The starting design is a 79-residue minibinder against a flagellar brake protein from Pseudoalteromonas.

Target: MLKSQTSVDVSIISQLPTGSTVDIEVIMPAGSKRLKTEFVGYMSGQYIILNCPSAQRLGAALDYVKEGTYVVVRAVLEQGDGQIIAYKSMIKAVTTHPTKLIFLFLPRAVQSYQLREQVRIPTLIPAVFNTSDHSEVGVIKDISLSGLQFDLHSDDVCPNTDLKEQDCEILLEGKQNQQFKLNGEICRVKQKEGLVMLGIKLKNDQTFMEAIMKEYLIDLSVLQADQKE

Starting design: ELERLFRQIKRVLRYIFEEKGIGKEEIRKSEKQFKKFAKGAMKKYKKVEKSGNKEESKEFPQEIPREFLRMLRKILEEI

Predicted starting complex, target first:
Amino acid sequence: MLKSQTSVDVSIISQLPTGSTVDIEVIMPAGSKRLKTEFVGYMSGQYIILNCPSAQRLGAALDYVKEGTYVVVRAVLEQGDGQIIAYKSMIKAVTTHPTKLIFLFLPRAVQSYQLREQVRIPTLIPAVFNTSDHSEVGVIKDISLSGLQFDLHSDDVCPNTDLKEQDCEILLEGKQNQQFKLNGEICRVKQKEGLVMLGIKLKNDQTFMEAIMKEYLIDLSVLQADQKE
Amino acid sequence: ELERLFRQIKRVLRYIFEEKGIGKEEIRKSEKQFKKFAKGAMKKYKKVEKSGNKEESKEFPQEIPREFLRMLRKILEEI
């Protein structure tokens, strides 16, 4: 759970423009499937409308896109502060004419968090870690607008190498063969059974980091739809 | 060198699956898929190296890590 995650009024959903990309997670007994689709509309006090993904894209989830199935929806509010929202709802109906639409019941609450806060978001992003002398593959374990933790297998780091205070580069793969380059400085090195955990202070400007986090957060976010109390 | 990269990617896959609590059967399936991909990539690399195409020879080694990261992302999206 993200520390900056707050519960907001359901009406915030009305701030999404028609056609906005949303992530829908279809909950099934054997697991879940996450897909992208489009927000169509919000009717206050009544329902939310999304486009229905094609049967080909739904695959095994096709049989579950029906009344009574729970879903988690995640979206980015581009207006204002760059909020990310999530909510859990249940499918109210699926239309077939004139086009396929998913009607959702209104959720009990909407969870939100702001990208502008220096909140570390847990993640598991494989990436390449580069210094002047090394190129290694590892995992981004958490990330914020200003920093990240990078985990390397201890076998990939020479025992005598002092990485602290070195400049580094983190290479990520985005969608459609996009590559993102994060520039940073290693400010902390910790060793734990089999791992070398690097604390990295990022040097990229905040606008660039916001764009990367928006792309990854909607796809990789573990933002909880319900408040935990 | 290329073998080192393969070992690193395999360790990353296992690390991520263990952190997600994925069972051994799913891990084994994904490692098998990765091995198939890795063998294909290695054959491509050897072909480019033997062809003598200098432009391709310089670019292909840098492209291999990216191909592996893209494959990892697809595998992880399925779970």
């Amino acid at each position: 759970m993200l520390k900056s995650q707050t519960s907001v009024d359901v009406s915030i959903i009305s701030q999404l423009p028609t056609g906005s990309t949303v992530d829908i997670e279809v909950i099934m007994p054997a697991g879940s499937k996450r897909l992208k689709t489009e927000f169509v509309g919000y009717m206050s006090g009544q329902y939310i409308i999304l486009n229905c993904p094609s049967a080909q894209r739904l695959g095994a989830a096709l049989d579950y896109v029906k009344e009574g199935t729970y879903v988690v929806v995640r979206a980015v509010l581009e207006q204002g502060d760059g909020q990310i929202i999530a909510y859990k709802s249940m499918i109210k109906a699926v239309t077939t004419h004139p086009t396929k639409l998913i009607f959702l019941f209104l959720p009990r609450a909407v969870q939100s968090y702001q990208l502008r806060e220096q909140v570390r978001i847990p993640t598991l992003i494989p990436a390449v870690f580069n210094t002047s002398d090394h190129s290694e593959v590892g995992v981004i374990k958490d990330i914020s607008l200003s920093g990240l933790q990078f985990d390397l297998h201890s076998d990939d780091v020479c025992p005598n190498t002092d990485l602290k205070e070195q400049d580094c580069e983190i290479l990520l793969e985005g969608k459609q063969n996009q590559q993102f380059k994060l520039n940073g400085e290693i400010c902390r090195v910790k060793q734990k059974e089999g791992l070398v955990m690097l604390g990295i202070k990022l040097k990229n400007d905040q606008t660039f980091m916001e764009a990367i986090m928006k792309e990854y957060l909607i796809d990789l976010s573990v933002l909880q739809a319900d408040q935990k109390e | 060198e290329l073998e080192r990269l393969f070992r690193q990617i395999k360790r990353v896959l296992r690390y991520i699956f263990e952190e997600k609590g994925i069972g051994k059967e799913e891990i084994r399936k994904s490692e098998k898929q990765f091995k198939k991909f890795a063998k294909g990539a290695m054959k491509k690399y050897k072909k480019v190296e033997k062809s003598g195409n200098k432009e391709e020879s310089k670019e292909f080694p840098q492209e291999i890590p990216r191909e592996f990261l893209r494959m990892l992302r697809k595998i992880l999206e399925e779970i």

Binder helix 1 lies across the target's strand residues E136 to K141, and helix 3 covers the target's P126 and the stretch from E173 to Q179. Substitutions are always in the binder, and residues numbered above 100 always belong to the target. All structures and binding outcomes here are computed, not measured. Each candidate is made from and compared with the baseline, the best design up to that point.

## Candidate 1

Q: What does L72N do in helix 3?

A: It is predicted to bind more weakly. N72 still touches P126, but L76 loses that contact and V12 loses V139. A polar amide is probably a poor partner for the nonpolar proline ring. The baseline stays.

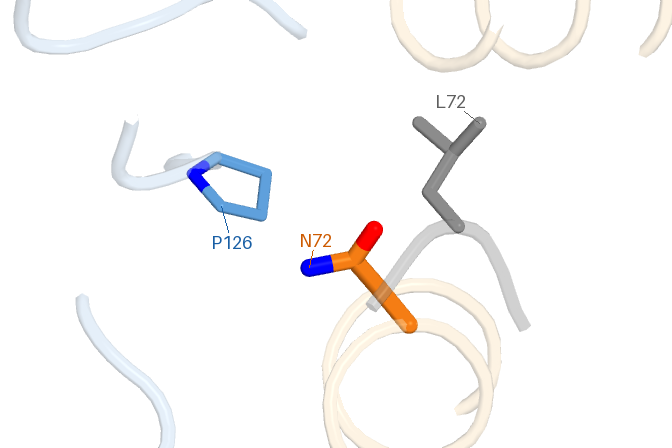
L72N beside target P126, with the old side chain gray, the new one orange and target residues blue. In every panel, a dashed line is a polar contact in that particular model; the text follows the consensus of the predictions, so the two can differ.

## Candidate 2

Q: How do R4H, L5I and Y15W fare together in helix 1?

A: The calculation disfavors them, so they are dropped. W15 keeps tyrosine's contacts with V139, D151 and L195 but loses its hydrogen bonds to K141 and D151, plausibly for want of the hydroxyl. H4 trades a salt bridge with E136 for a hydrogen bond, and position 5 hardly meets the target with either side chain.

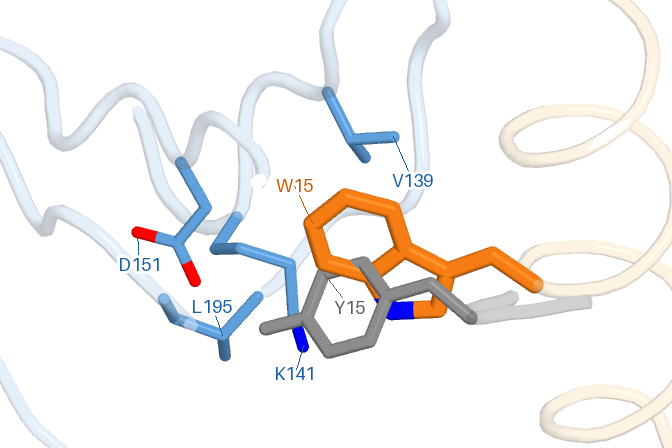
Y15W with target V139, K141, D151 and L195.

## Candidate 3

Q: What follows from R4Y, E19W and R66L?

A: This is a far poorer predicted binder and is discarded. The old side chains formed salt bridges: R4 with E136, E19 with K141 and R66 with E173. The replacements are all uncharged, but the candidate cannot be placed reliably on the target, so there are no new contacts to interpret.

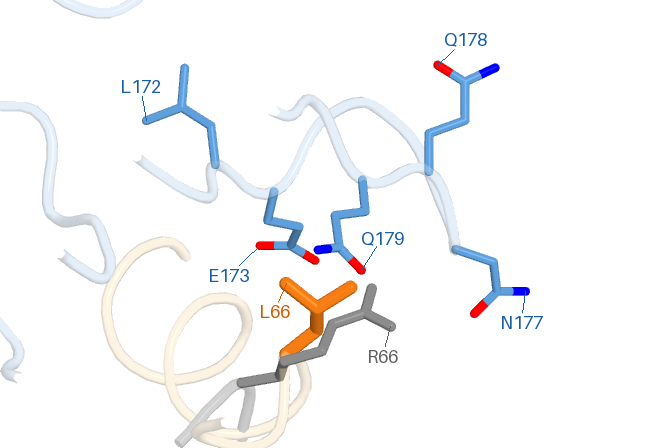
R66L with target L172, E173, N177, Q178 and Q179.

## Candidate 4

Q: What happens with the helix 1 substitutions V12T, I16V and E19A?

A: The modelled interaction gets much weaker. T12 keeps V137 but loses G138 and V139, while the shorter V16 no longer reaches L124 or P126. A19 cannot form the salt bridge to K141. Thinner nonpolar contact and the lost charge pair may both contribute. The starting design remains the baseline.

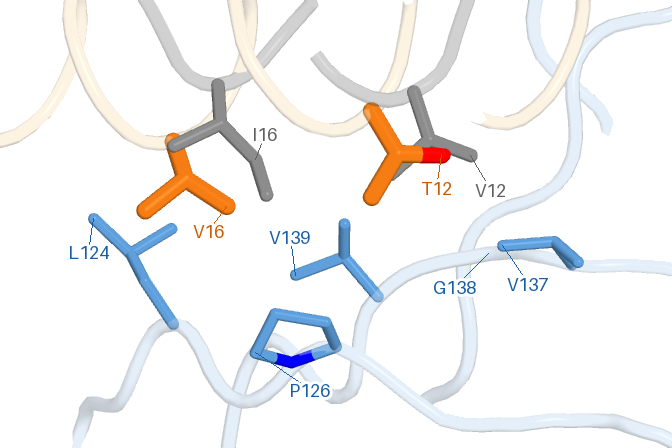
V12T and I16V with target L124, P126, V137, G138 and V139.

## Candidate 5

Q: What about Q8S in helix 1, with P65R and R70K in helix 3?

A: The candidate is predicted to bind more tightly and becomes the baseline. Where proline only grazed V128, R65 lies against V128, S135 and V137 and hydrogen-bonds to the S135 backbone. The small S8 gives up V137 but hydrogen-bonds to E136 and D156. K70 still touches E173, without the salt bridge, and Q62 gains a hydrogen bond to N130. The longer reach at 65 may help, though no substitution is tested separately.

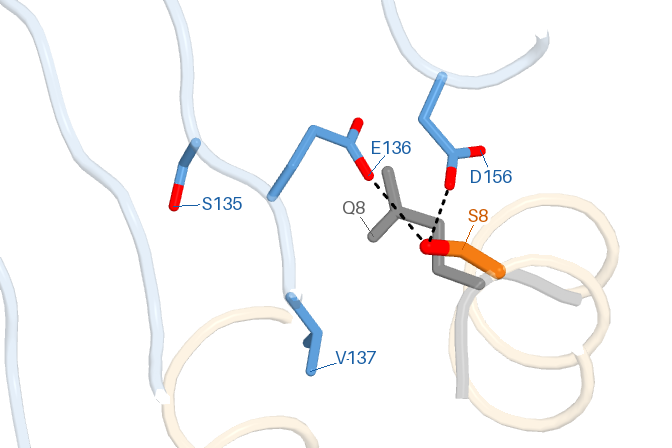
Q8S with target S135, E136, V137 and D156.

## Candidate 6

Q: What does R66L do on its own?

A: The predicted binding is about the same, and R66 stays. Leucine gives up the salt bridge to E173 and the hydrogen bond to the N177 backbone, resting against L171 and Q179 instead. This suggests that R66L alone does not account for candidate 3.

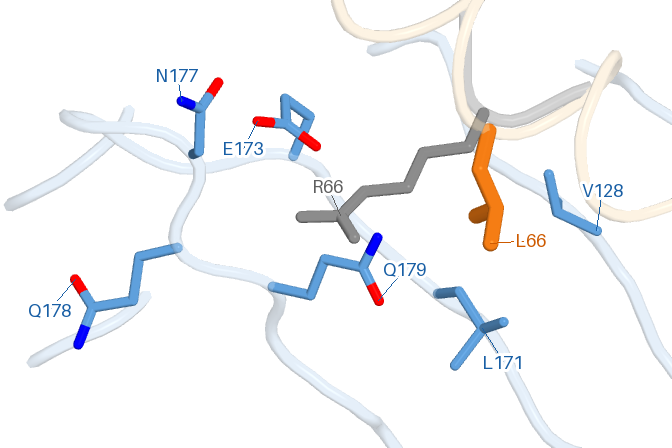
R66L with target V128, L171, E173, N177, Q178 and Q179.

## Candidate 7

Q: How does L72M compare?

A: It is superior by the score and is carried forward. M72 touches P126 as leucine did, while I9 gains contact with V137, V12 with G138 and F68 with P126. Methionine is nonpolar, unlike asparagine, and more flexible than leucine, which may let both helices settle more closely.

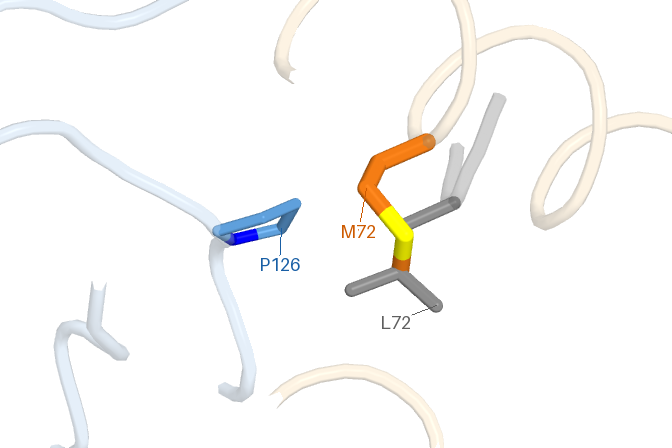
L72M beside target P126.

## Candidate 8

Q: What comes of I9M in helix 1 and K39A in helix 2?

A: The modelled interaction gets stronger, and both join the baseline. M9 touches V137 just as isoleucine did, and position 39 has no lasting target contact before or after. Nearby, R66 regains its E173 salt bridge and L69 meets P126, while F68 loses P126 and V137. These shifts do not clearly explain the gain.

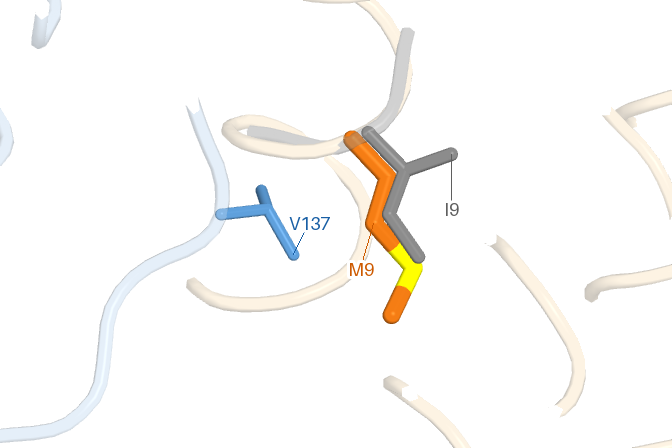
I9M beside target V137.

## Candidate 9

Q: What is the effect of Y15H, K20E and R73H?

A: The result is inferior by the score and is set aside. H15 keeps only V139, losing L195 and the hydrogen bonds to K141 and D151. E20 touches L124 as lysine did. H73 loses the salt bridge to E215 and the hydrogen bond to the E173 backbone. The loss at 15 resembles that in candidate 2, making it a plausible contributor.

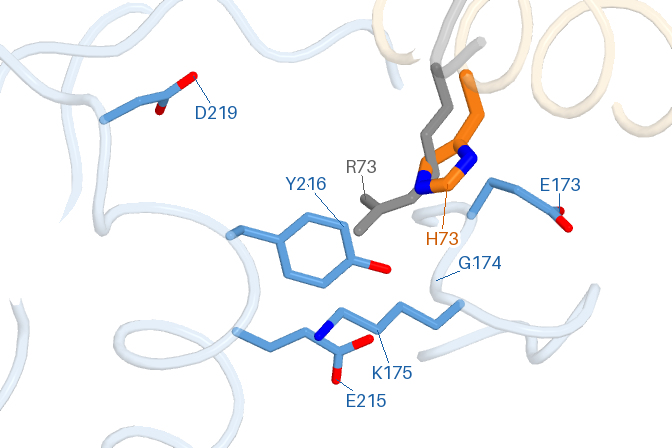
R73H with target E173, G174, K175, E215, Y216 and D219.

## Candidate 10

Q: How do R66N and R73A fare in helix 3?

A: The calculation finds little difference, so the baseline stands. N66 hydrogen-bonds to Q179 and A73 touches E173, but the arginines' salt bridges to E173 and E215 are gone. Those pairs seem to add little overall, and removing R73 also takes a positive charge away from K175, which may compensate.

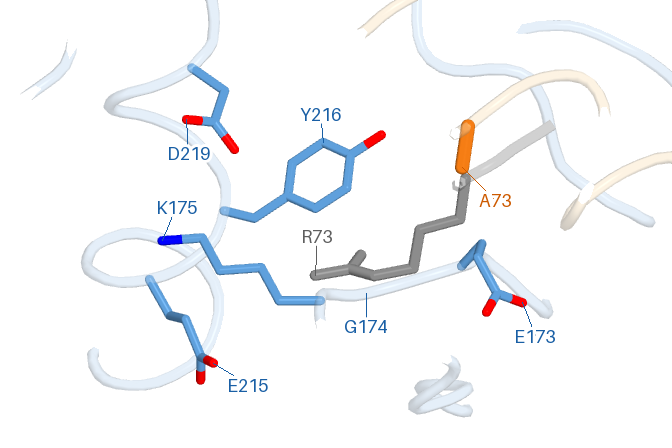
R73A with target E173, G174, K175, E215, Y216 and D219.

## Candidate 11

Q: What do K70F, E78K and I79V do near the binder's C-terminus?

A: Predicted binding hardly moves, and they are not kept. F70 lies against E173, as lysine did, and also N177, so a charge seems unnecessary there. Position 78 stays clear of the target, and 79 goes from brushing target L35 to brushing target R34.

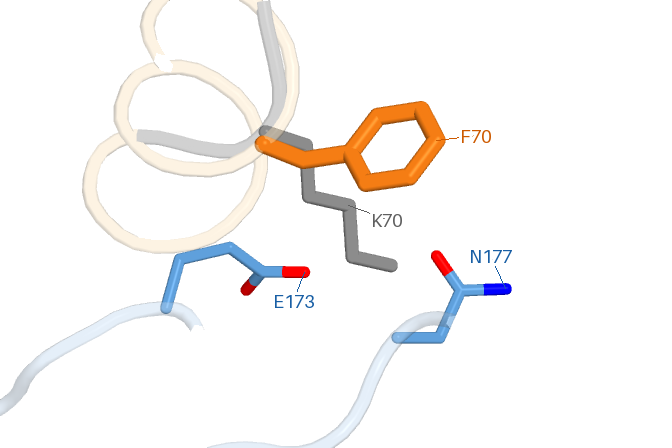
K70F with target E173 and N177.

## Candidate 12

Q: What happens when Y15Q is combined with R66L and E77A?

A: The candidate is level with the baseline by the score and does not replace it. Q15 loses K141 and L195 but keeps V139 and hydrogen-bonds to D151 and H153. L66 again meets L171 and Q179, and A77 removes a negative charge near D219. Unlike tryptophan and histidine, glutamine preserves the D151 bond, which may explain why it is tolerated, though E77A could be masking a cost.

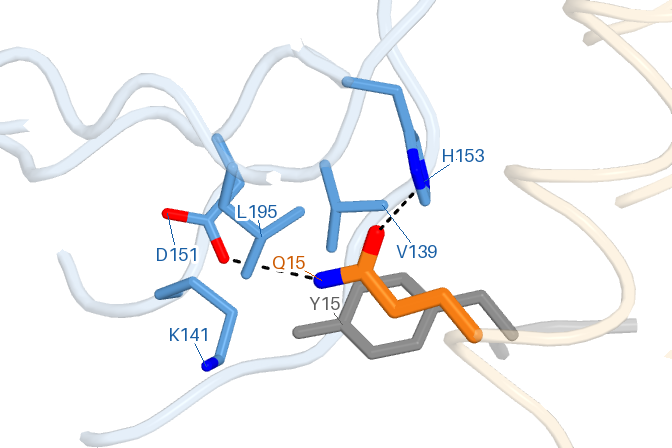
Y15Q with target V139, K141, D151, H153 and L195.

## Candidate 13

Q: What does I79V do alone?

A: The modelled interaction is essentially unchanged, and I79 stays. This terminal residue only skims target L35, and the shorter valine makes no consistent contact, so there is little to lose.

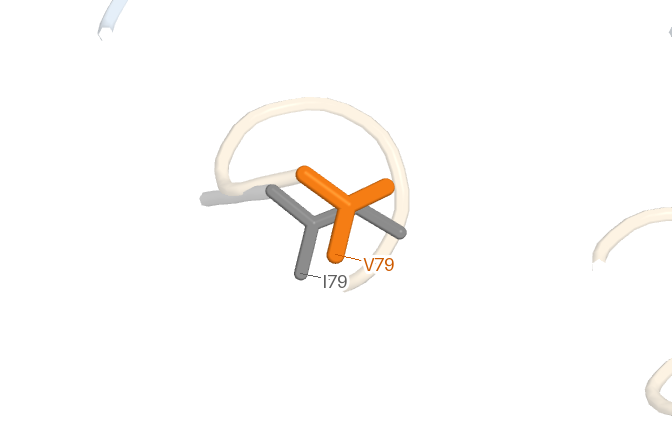
I79V, with the old binder laid onto the new pose and no target residue close enough to draw.

## Candidate 14

Q: How does R11H fare in helix 1?

A: It is neither favored nor disfavored by the calculation, so R11 is retained. Histidine keeps the contact with H153 and replaces the salt bridges to D155 and D156 with a hydrogen bond to D156. A polar contact appears sufficient at this acidic edge.

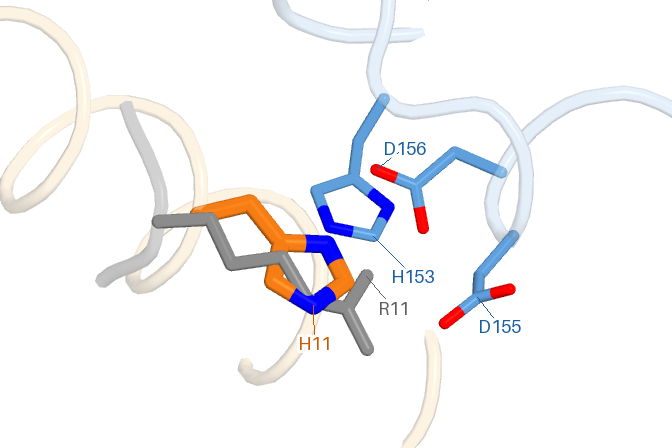
R11H with target H153, D155 and D156.

## Candidate 15

Q: What about R66T with R73N?

A: This is a comparable predicted binder, and the baseline holds. T66 scarcely reaches E173 and Q179, while N73 keeps the hydrogen bond to the E173 backbone but loses the E215 salt bridge. As in candidate 10, the arginines appear replaceable.

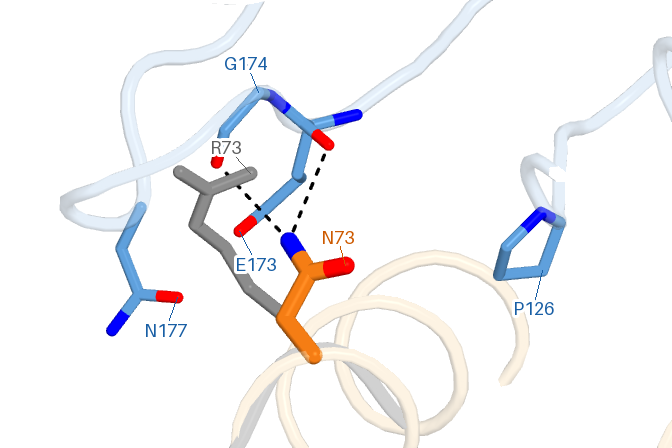
R73N with target P126, E173, G174 and N177, the old binder laid onto the new pose.

## Candidate 16

Q: What results from I16F, E19I and R73H?

A: The candidate is predicted to bind far more weakly and is discarded. F16 adds L124 to its P126 and V139 contacts, but M9 loses V137 and L76 loses P126, hinting that the bulky ring pushes the helices out of place. I19 touches K141 but cannot form the salt bridge. H73 meets P126 and keeps the E173 backbone bond, losing E215. Since position 73 tolerates other replacements, 16 and 19 are the likelier causes.

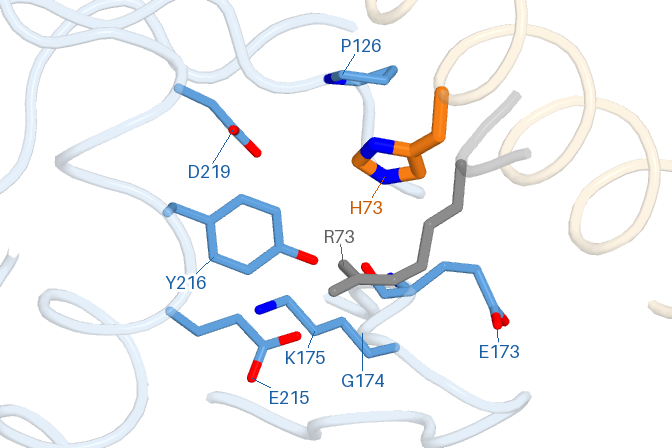
R73H with target P126, E173, G174, K175, E215, Y216 and D219.

## What the target wants

The best design is candidate 8, carrying Q8S, I9M, K39A, P65R, R70K and L72M. It is a far better predicted binder than the start, with a confidently modelled interface.

Final design: ELERLFRSMKRVLRYIFEEKGIGKEEIRKSEKQFKKFAAGAMKKYKKVEKSGNKEESKEFPQEIRREFLKMMRKILEEI

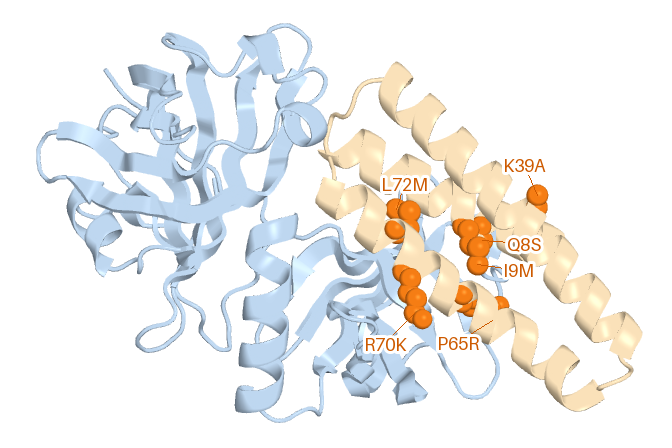
The final complex, with the target pale blue, the binder pale orange and side chains that differ from the start as orange spheres.

The predictions favor medium-sized nonpolar side chains over the target's P126, V137 and V139, supplied by binder M9, V12, I16, L69, M72 and L76. The clearest evidence is at 72, where methionine is favored over leucine and asparagine is disfavored.

Beside this patch, they favor a side chain at 15 that hydrogen-bonds to D151, as tyrosine and glutamine do, and glutamate at 19 facing K141. Every candidate with a large predicted loss replaces E19, though always alongside other substitutions. S8 near D156 and R65 reaching S135 are favored as part of a group. Binder positions 11, 66, 70, 73 and 79 look more permissive.

The calculations argue against asparagine at 72 and, less directly, against tryptophan or histidine at 15, threonine at 12, shrinking or enlarging I16, and removing the charge at 19.